Scientist: The starting design is a nanobody against a bacterial type II toxin-antitoxin system toxin of the RelE/ParE family.

The target sequence is MTLQVFQSPLFERQKKHLHPKEIGILDDVIRRLSDDPQIGQEKKGDLASVCVYKFKVKTRLLLLAYEFNESELLLISIESHQHFYRDLKRYIKA

The nanobody, numbered sequentially rather than by an antibody scheme, is QVQLVESGGGLVQAEGSLRLSCLVSGDVSNLDLMGWYRQAPGKQREFVARIKGDGSTNYADSVRGRFTISKDNSKKTLYLQMGSLQPEDTAVYYCRLLGDYFYWGQGTQVTVSS

In silico complex, binder last:
């Protein structure tokens, strides 16, 4: 069963800054994750419950942070690799 | 500075009810995506309920039909009405806000005795 996709306000803003080719590949990744969210890497510690899926567009490596449950796929953030984990930890502060 | 403060937890007998509240303080640009999570001793934090700005809701299977999430935007307060409580609902319950930053509350303890 395909999960219902939700986008965080952060993810929506970050998606707008991607190039059209990157958006096209991202949409395919989201479709795959909505069918099989376990293909990403589950994180631990401060990022527990967060999963990350890496994918490449030309020479650029993008990382998609997401969470899921039995019915939902929640898209958290999309960034290039260089600052991804530092920025993700900053976004998920309490 | 944004803070989320939960209240309403406590000790209750099985089949009882509790209502949790989560007050959002500080300057927040977007309150549209909020939810409740819980963490029992020795377990991972798990999803309980979510509400969006349009009022749509989603629940974990384990609480569907027993818990109701709601929100009062004018008071910047998120609620969780918990009914038919069971010992397995015992946990620290956390409020979460997903905006430009993702915030967690400090948690409120719910203990359900048999």
């Amino acid at each position: 069963m395909t999960l219902q996709v939700f986008q965080s306000p952060l993810f929506e803003r970050q998606k707008k800054h991607l190039h059209p080719k990157e958006i096209g590949i991202l949409d395919d990744v989201i479709r795959r994750l909505s069918d099989d969210p376990q293909i990403g890497q589950e994180k631990k510690g401060d990022l527990a419950s967060v999963c990350v899926y890496k994918f490449k567009v030309k020479t650029r490596l993008l990382l998609l942070a997401y969470e899921f449950n039995e019915s939902e796929l929640l898209l958290i953030s999309i960034e290039s690799h260089q600052h991804f984990y530092r920025d993700l930890k900053r976004y998920i502060k309490a | 500075q944004v803070q989320l403060v939960e209240s309403g937890g406590g000790l209750v007998q099985a089949e009882g009810s509790l209502r949790l509240s989560c007050l959002v303080s500080g300057d927040v640009s977007n309150l549209d995506l909020m939810g409740w999570y819980r963490q029992a001793p020795g377990k991972q934090r798990e999803f309980v309920a979510r509400i969006k700005g349009d009022g749509s809701t989603n629940y974990a299977d384990s609480v569907r039909g027993r818990f109701t999430i709601s929100k009062d935007n004018s008071k910047k307060t998120l609620y969780l009405q918990m009914g038919s409580l069971q010992p397995e609902d015992t946990a620290v319950y956390y409020c979460r806000l997903l905006g430009d930053y993702f915030y967690w509350g400090q948690g409120t303890q719910v203990t359900v005795s048999s």

How does it sit?

Colleague: Every structure and binding outcome here comes from prediction, not measurement. CDR2 and nearby framework cover the target's Phe6 and Asn69 to Glu72. CDR3 lies against its Ser8, Leu74, Ile76 and Arg90 to Ile92. The binder's Arg50, Arg96 and Asp100 form salt bridges with the target's Glu72, Glu67 and Arg13, respectively.

Scientist: Take asparagine 58 to arginine with glycine 99 to tryptophan. In CDR2, Asn58 hydrogen-bonds to the target's Ser71 and Glu72; in CDR3, Gly99 grazes its Pro9 and Leu10. How would you categorise the variant?

Colleague: Strongly affinity-reducing, by prediction. No reliable pose emerges. Both side chains grow, so crowding is plausible at either site.

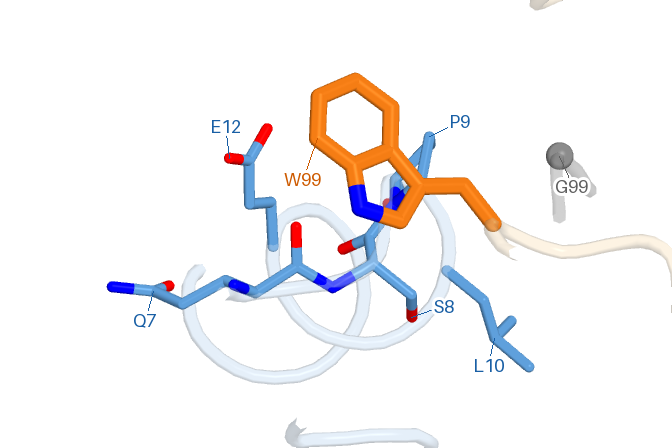
Glycine 99 to tryptophan, overlaid on the earlier pose near Pro9 and Leu10, with the old side chain gray, the new orange and target residues blue. The close-ups each come from a single predicted structure, whose polar contacts are dashed; some don't hold up in repeat predictions, and the text doesn't count them.

Scientist: Could phenylalanine 102 to arginine with tyrosine 103 to phenylalanine boost predicted binding? In CDR3, Phe102 rests on the target's Ser8, Leu10, Ile76, Tyr91 and Ile92, pairing backbones with Tyr91. Tyr103 brushes its Lys93.

Colleague: No, it is predicted to reduce binding sharply, and placement becomes uncertain. I suspect the charge entering a greasy patch, though the changes aren't separated.

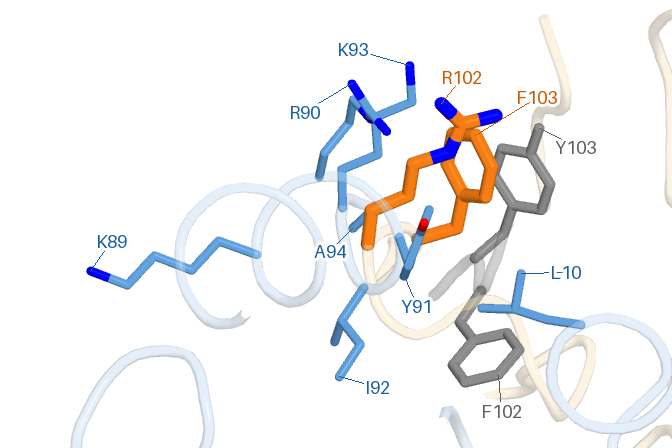
Phenylalanine 102 to arginine and tyrosine 103 to phenylalanine, overlaid on the earlier pose near target Tyr91, Ile92 and Lys93.

Scientist: CDR3's Tyr101 leans on the target's Arg90 and Tyr91. Is tyrosine 101 to valine expected to strengthen or weaken binding?

Colleague: It's predicted to weaken it greatly, with no settled pose. Valine probably lacks the reach and flat face to cover those helix residues.

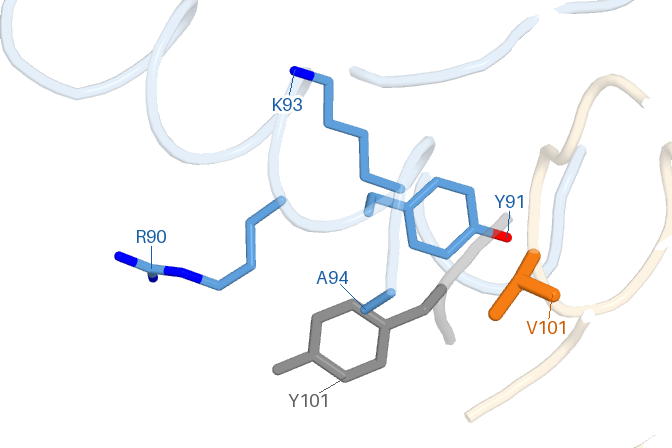
Tyrosine 101 to valine, beside target Arg90 and Tyr91.

Scientist: Does arginine 96 to valine with glycine 99 to serine disrupt association? These CDR3 changes replace the partner of the target's Glu67 and the glycine near its Pro9.

Colleague: Yes, predicted association suffers, and the pose is doubtful. Valine cannot form the salt bridge, which may explain it, but serine could contribute.

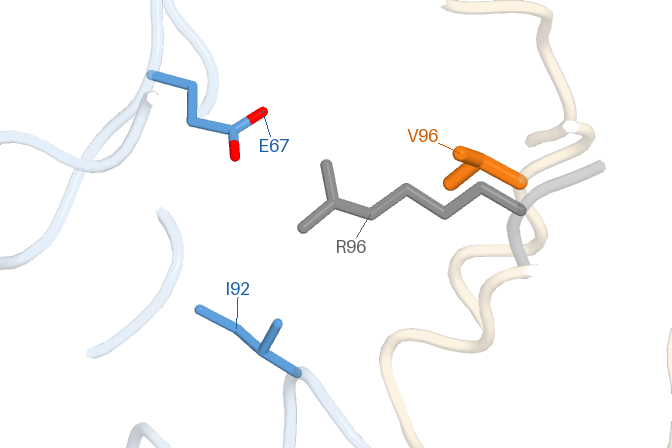
Arginine 96 to valine, near target Glu67 and Ile92.

Scientist: Quick check on lysine 52 to serine, where CDR2 meets the target's Phe6: gain, loss or wash?

Colleague: A predicted gain, making this the current lead. Ser52 still touches Phe6. The binder's Asn30 now meets the target's Pro9, and Phe47 and Arg50 pack against its Glu72, while Asn58 and Phe102 stop packing on Glu72 and Tyr91, respectively. A small, uncharged residue perhaps lets the loop settle better around the ring.

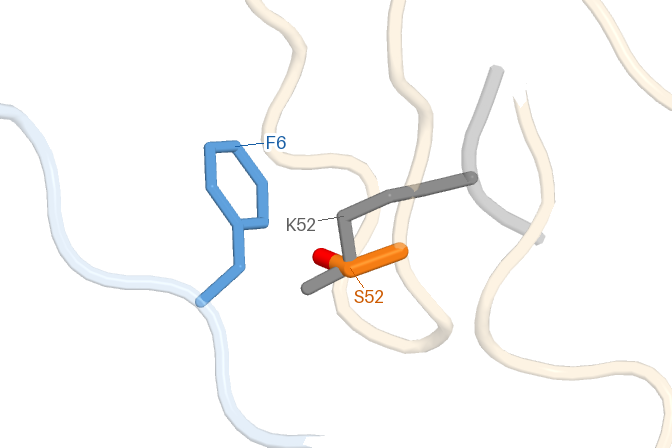
Lysine 52 to serine, beside target Phe6.

Scientist: How would you class leucine 33 to asparagine with arginine 96 to tyrosine? CDR1's Leu33 sits on the target's Phe6 and Ser8, and Arg96 pairs with its Glu67.

Colleague: As heavily affinity-reducing in the prediction, without a dependable pose. Losing either the hydrophobic contact or the charge pair could be responsible.

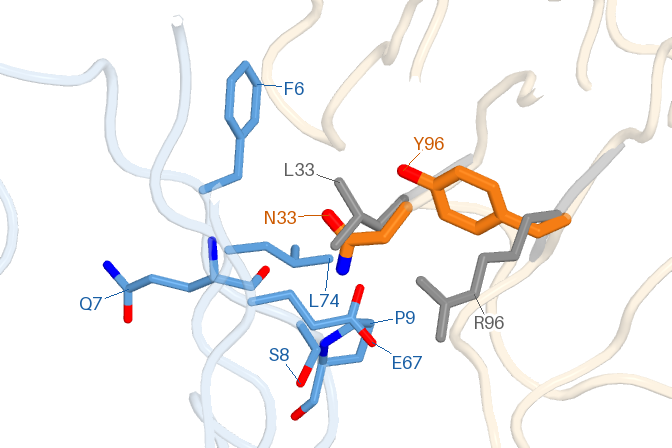
Leucine 33 to asparagine and arginine 96 to tyrosine, overlaid on the earlier pose near target Phe6, Ser8 and Glu67.

Scientist: Could leucine 33 to aspartate alone, at that same Phe6 contact, improve modelled binding?

Colleague: No, computed binding drops steeply, and no clear docking remains. Burying a carboxylate against an aromatic ring probably sheds water without compensation.

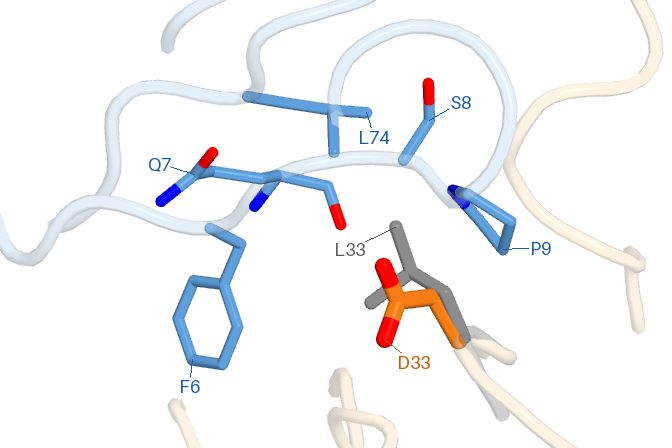
Leucine 33 to aspartate, overlaid on the earlier pose near target Phe6 and Ser8.

Scientist: In the current lead, Phe102 touches the target's Ser8, Ile76 and Ile92 and keeps its backbone bond to Tyr91. Is phenylalanine 102 to tyrosine stronger or weaker?

Colleague: Predicted to be weaker. Tyr102 instead packs against the target's Val50, Leu88, Tyr91 and Ile92 and hydrogen-bonds to Glu67, but the backbone bond goes. Accommodating the hydroxyl may pull the loop out of position.

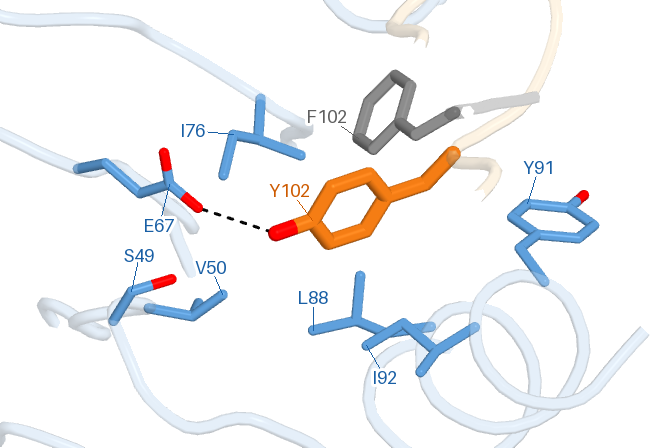
Phenylalanine 102 to tyrosine, among target Val50, Glu67, Leu88, Tyr91 and Ile92.

Scientist: Does tyrosine 101 to leucine with phenylalanine 102 to lysine disrupt association? Both rings lie along the target's Arg90 to Ile92 stretch.

Colleague: Yes, severely, the prediction says, and it finds no convincing pose. Losing the ring at 101 and putting charge at 102 are both plausible causes.

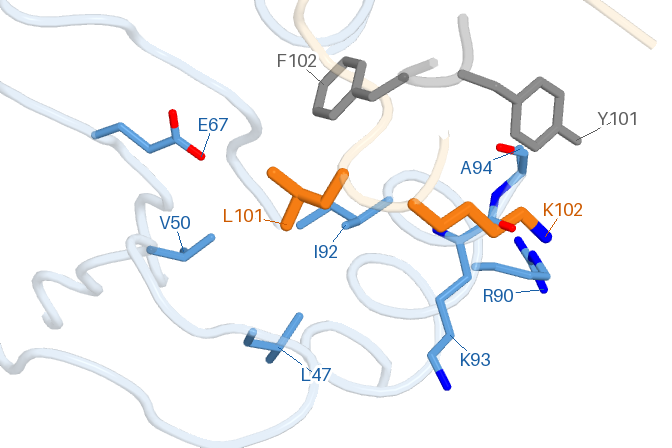
Tyrosine 101 to leucine and phenylalanine 102 to lysine, overlaid on the earlier pose near target Arg90 and Ile92.

Scientist: Gain, loss or wash for leucine 33 to serine with serine 56 to methionine? Leu33 covers the target's Phe6 and Ser8, while CDR2's Ser56 skims its Gln4 and Phe6.

Colleague: A large predicted loss, with the pose unresolved. Serine probably leaves Phe6 poorly covered; methionine's share is unknown.

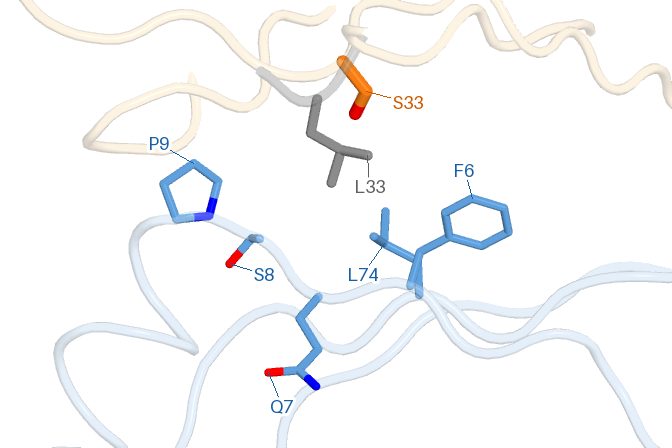
Leucine 33 to serine, near target Phe6 and Ser8.

Scientist: Categorise serine 52 to lysine with aspartate 100 to glycine. Ser52 touches the target's Phe6, and CDR3's Asp100 pairs with its Arg13.

Colleague: Markedly affinity-reducing, as computed, with no trustworthy pose. Restoring lysine undoes an earlier gain, and glycine may add to the cost by removing the charge or loosening the loop.

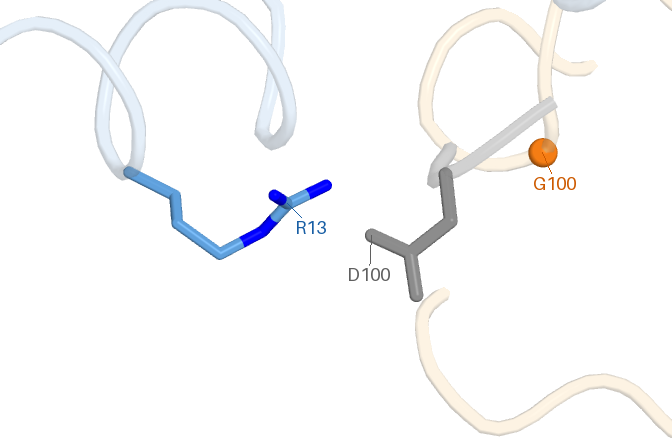
Aspartate 100 to glycine, overlaid on the earlier pose near target Arg13.

Scientist: CDR1's Asn30 rests against the target's Pro9. Could asparagine 30 to leucine boost predicted binding?

Colleague: No, it is expected to cut binding drastically, leaving the placement in doubt. Leucine should suit a proline, so that contact doesn't explain the result.

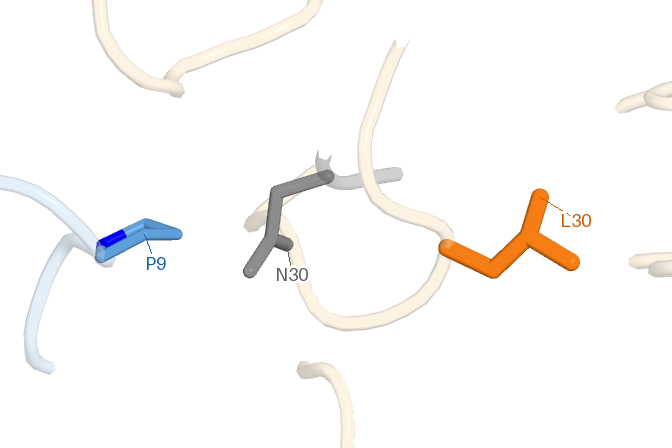
Asparagine 30 to leucine, overlaid on the earlier pose near target Pro9.

Scientist: Is threonine 57 to tryptophan with leucine 98 to phenylalanine expected to strengthen or weaken binding? CDR2's Thr57 grazes the target's Gln4 and Phe6; CDR3's Leu98 sits on its Leu74.

Colleague: It's predicted to weaken it. Trp57 finds no lasting contact, Phe98 stays on Leu74, and Phe102 regains packing against the target's Tyr91. These contacts offer no clear explanation.

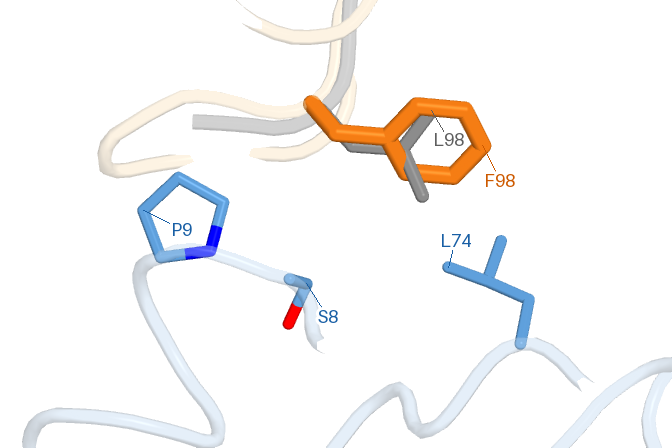
Leucine 98 to phenylalanine, near target Ser8, Pro9 and Leu74.

Scientist: CDR2's Arg50 lies against the target's Phe6 and Glu72, forming a salt bridge with the latter. Does arginine 50 to histidine disrupt association?

Colleague: Yes, predicted association falls a long way. His50 keeps Phe6 but offers Glu72 only a hydrogen bond, and the binder's Asn30 leaves Pro9. Shorter and mostly neutral, histidine probably cannot replace the charge pair.

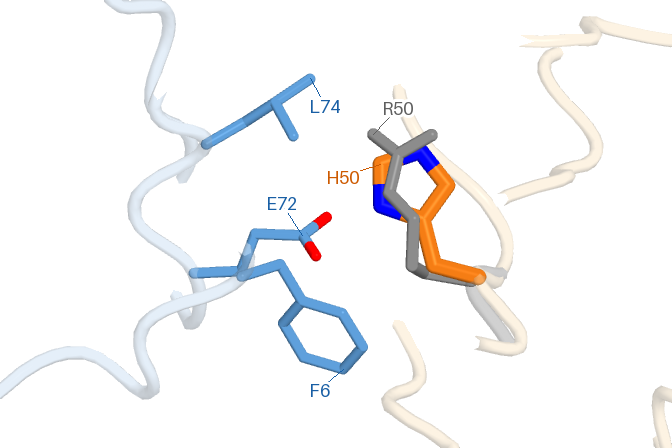
Arginine 50 to histidine, beside target Phe6 and Glu72.

Scientist: Quick check on leucine 33 to phenylalanine, again over the target's Phe6 and Ser8: gain, loss or wash?

Colleague: A big predicted loss, with no firm pose. Since a larger hydrophobic residue fares poorly, as polar ones do, the site seems to need leucine's shape as well as its greasiness.

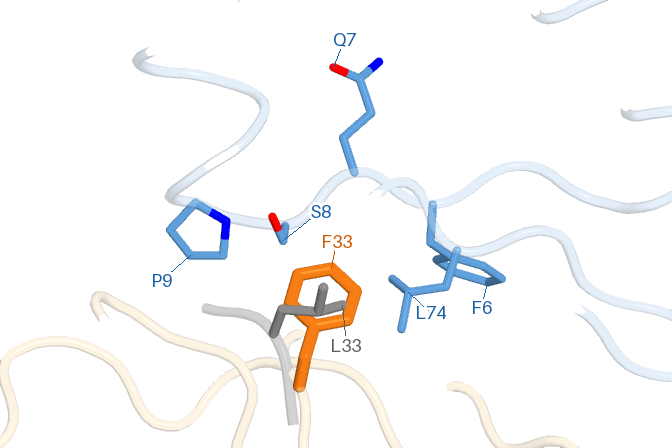
Leucine 33 to phenylalanine, near target Phe6, Ser8 and Leu74.

Scientist: How would you class tyrosine 101 to lysine, replacing the ring against the target's Arg90 and Tyr91?

Colleague: Predicted to be strongly affinity-reducing, and the docking is uncertain. Like valine and leucine, lysine lacks an aromatic face, and Arg90 may also repel it.

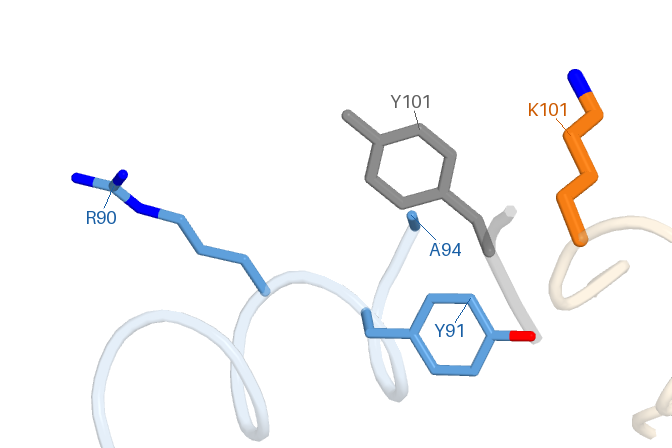
Tyrosine 101 to lysine, beside target Arg90 and Tyr91.

Scientist: Could asparagine 58 to serine with phenylalanine 102 to methionine boost modelled binding? Asn58 touches the target's Phe6 and hydrogen-bonds to Ser71 and Glu72. Phe102 meets its Ser8, Ile76, Ile92 and Tyr91 backbone.

Colleague: Yes, it is predicted to boost binding substantially, and this becomes the current lead. Ser58 keeps Phe6 and Glu72, while the binder's Arg64 now bonds to Ser71. Met102 retains the backbone bond and packs on Tyr91 and Ile92. The binder's Gly99 gains a backbone hydrogen bond to Tyr91, though Asp100 loses its salt bridge with Arg13. Slimmer side chains may let both loops seat better, but neither change can be credited alone.

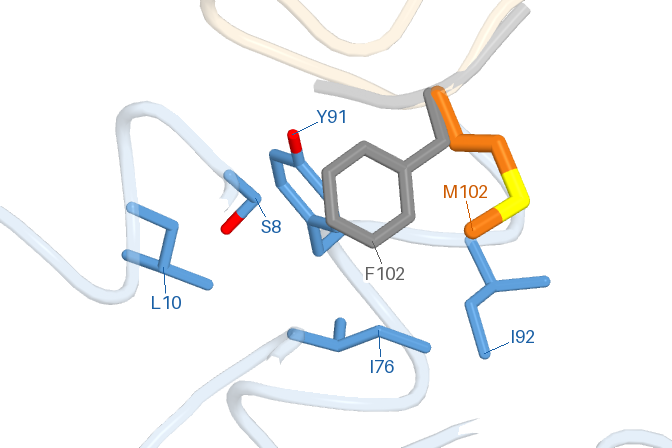
Phenylalanine 102 to methionine, near target Ile76, Tyr91 and Ile92.

Scientist: Is glycine 99 to leucine with methionine 102 to tyrosine stronger or weaker? Both existing residues bond to the target's Tyr91 through their backbones, and Met102 packs on Tyr91 and Ile92.

Colleague: Far weaker, by prediction, with no credible pose. Tyrosine already fares worse than phenylalanine there, and leucine may crowd the loop's approach to Tyr91.

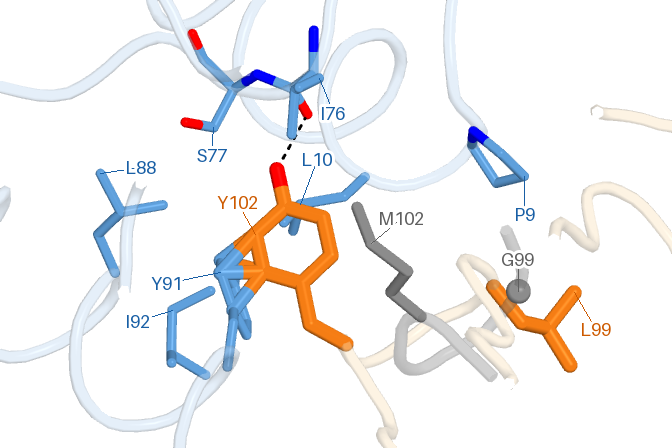
Glycine 99 to leucine and methionine 102 to tyrosine, near target Pro9, Tyr91 and Ile92.

Scientist: Which design comes out best overall?

Colleague: The one carrying lysine 52 to serine, asparagine 58 to serine and phenylalanine 102 to methionine. It is predicted to bind far better than the start, with a confidently modelled interface.

Its sequence is QVQLVESGGGLVQAEGSLRLSCLVSGDVSNLDLMGWYRQAPGKQREFVARISGDGSTSYADSVRGRFTISKDNSKKTLYLQMGSLQPEDTAVYYCRLLGDYMYWGQGTQVTVSS

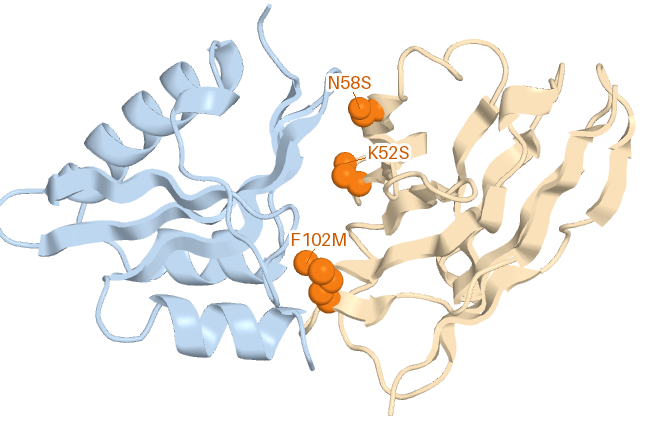
The final complex, target pale blue and binder pale orange, with side chains that differ from the start as orange spheres.

Scientist: So what does this target want from a binder?

Colleague: Around the target's Phe6, the predictions favor leucine at binder position 33 and small serine at 52, with serine at 58 supported alongside Met102. They favor arginine at 50 for the target's Glu72 and, less certainly, at 96 for its Glu67, with Leu98 kept over its Leu74.

Along the target's Arg90 to Ile92, they favor tyrosine at binder position 101 and a nonpolar residue at 102 that preserves the backbone bond to Tyr91. Glycine seems safest at 99, though its replacements all come paired with other changes. The salt bridge to the target's Arg13 appears dispensable.

They argue against polar or bulkier residues at binder position 33, leucine at 30, histidine at 50, losing the ring at 101, and tyrosine or, probably, positive charge at 102.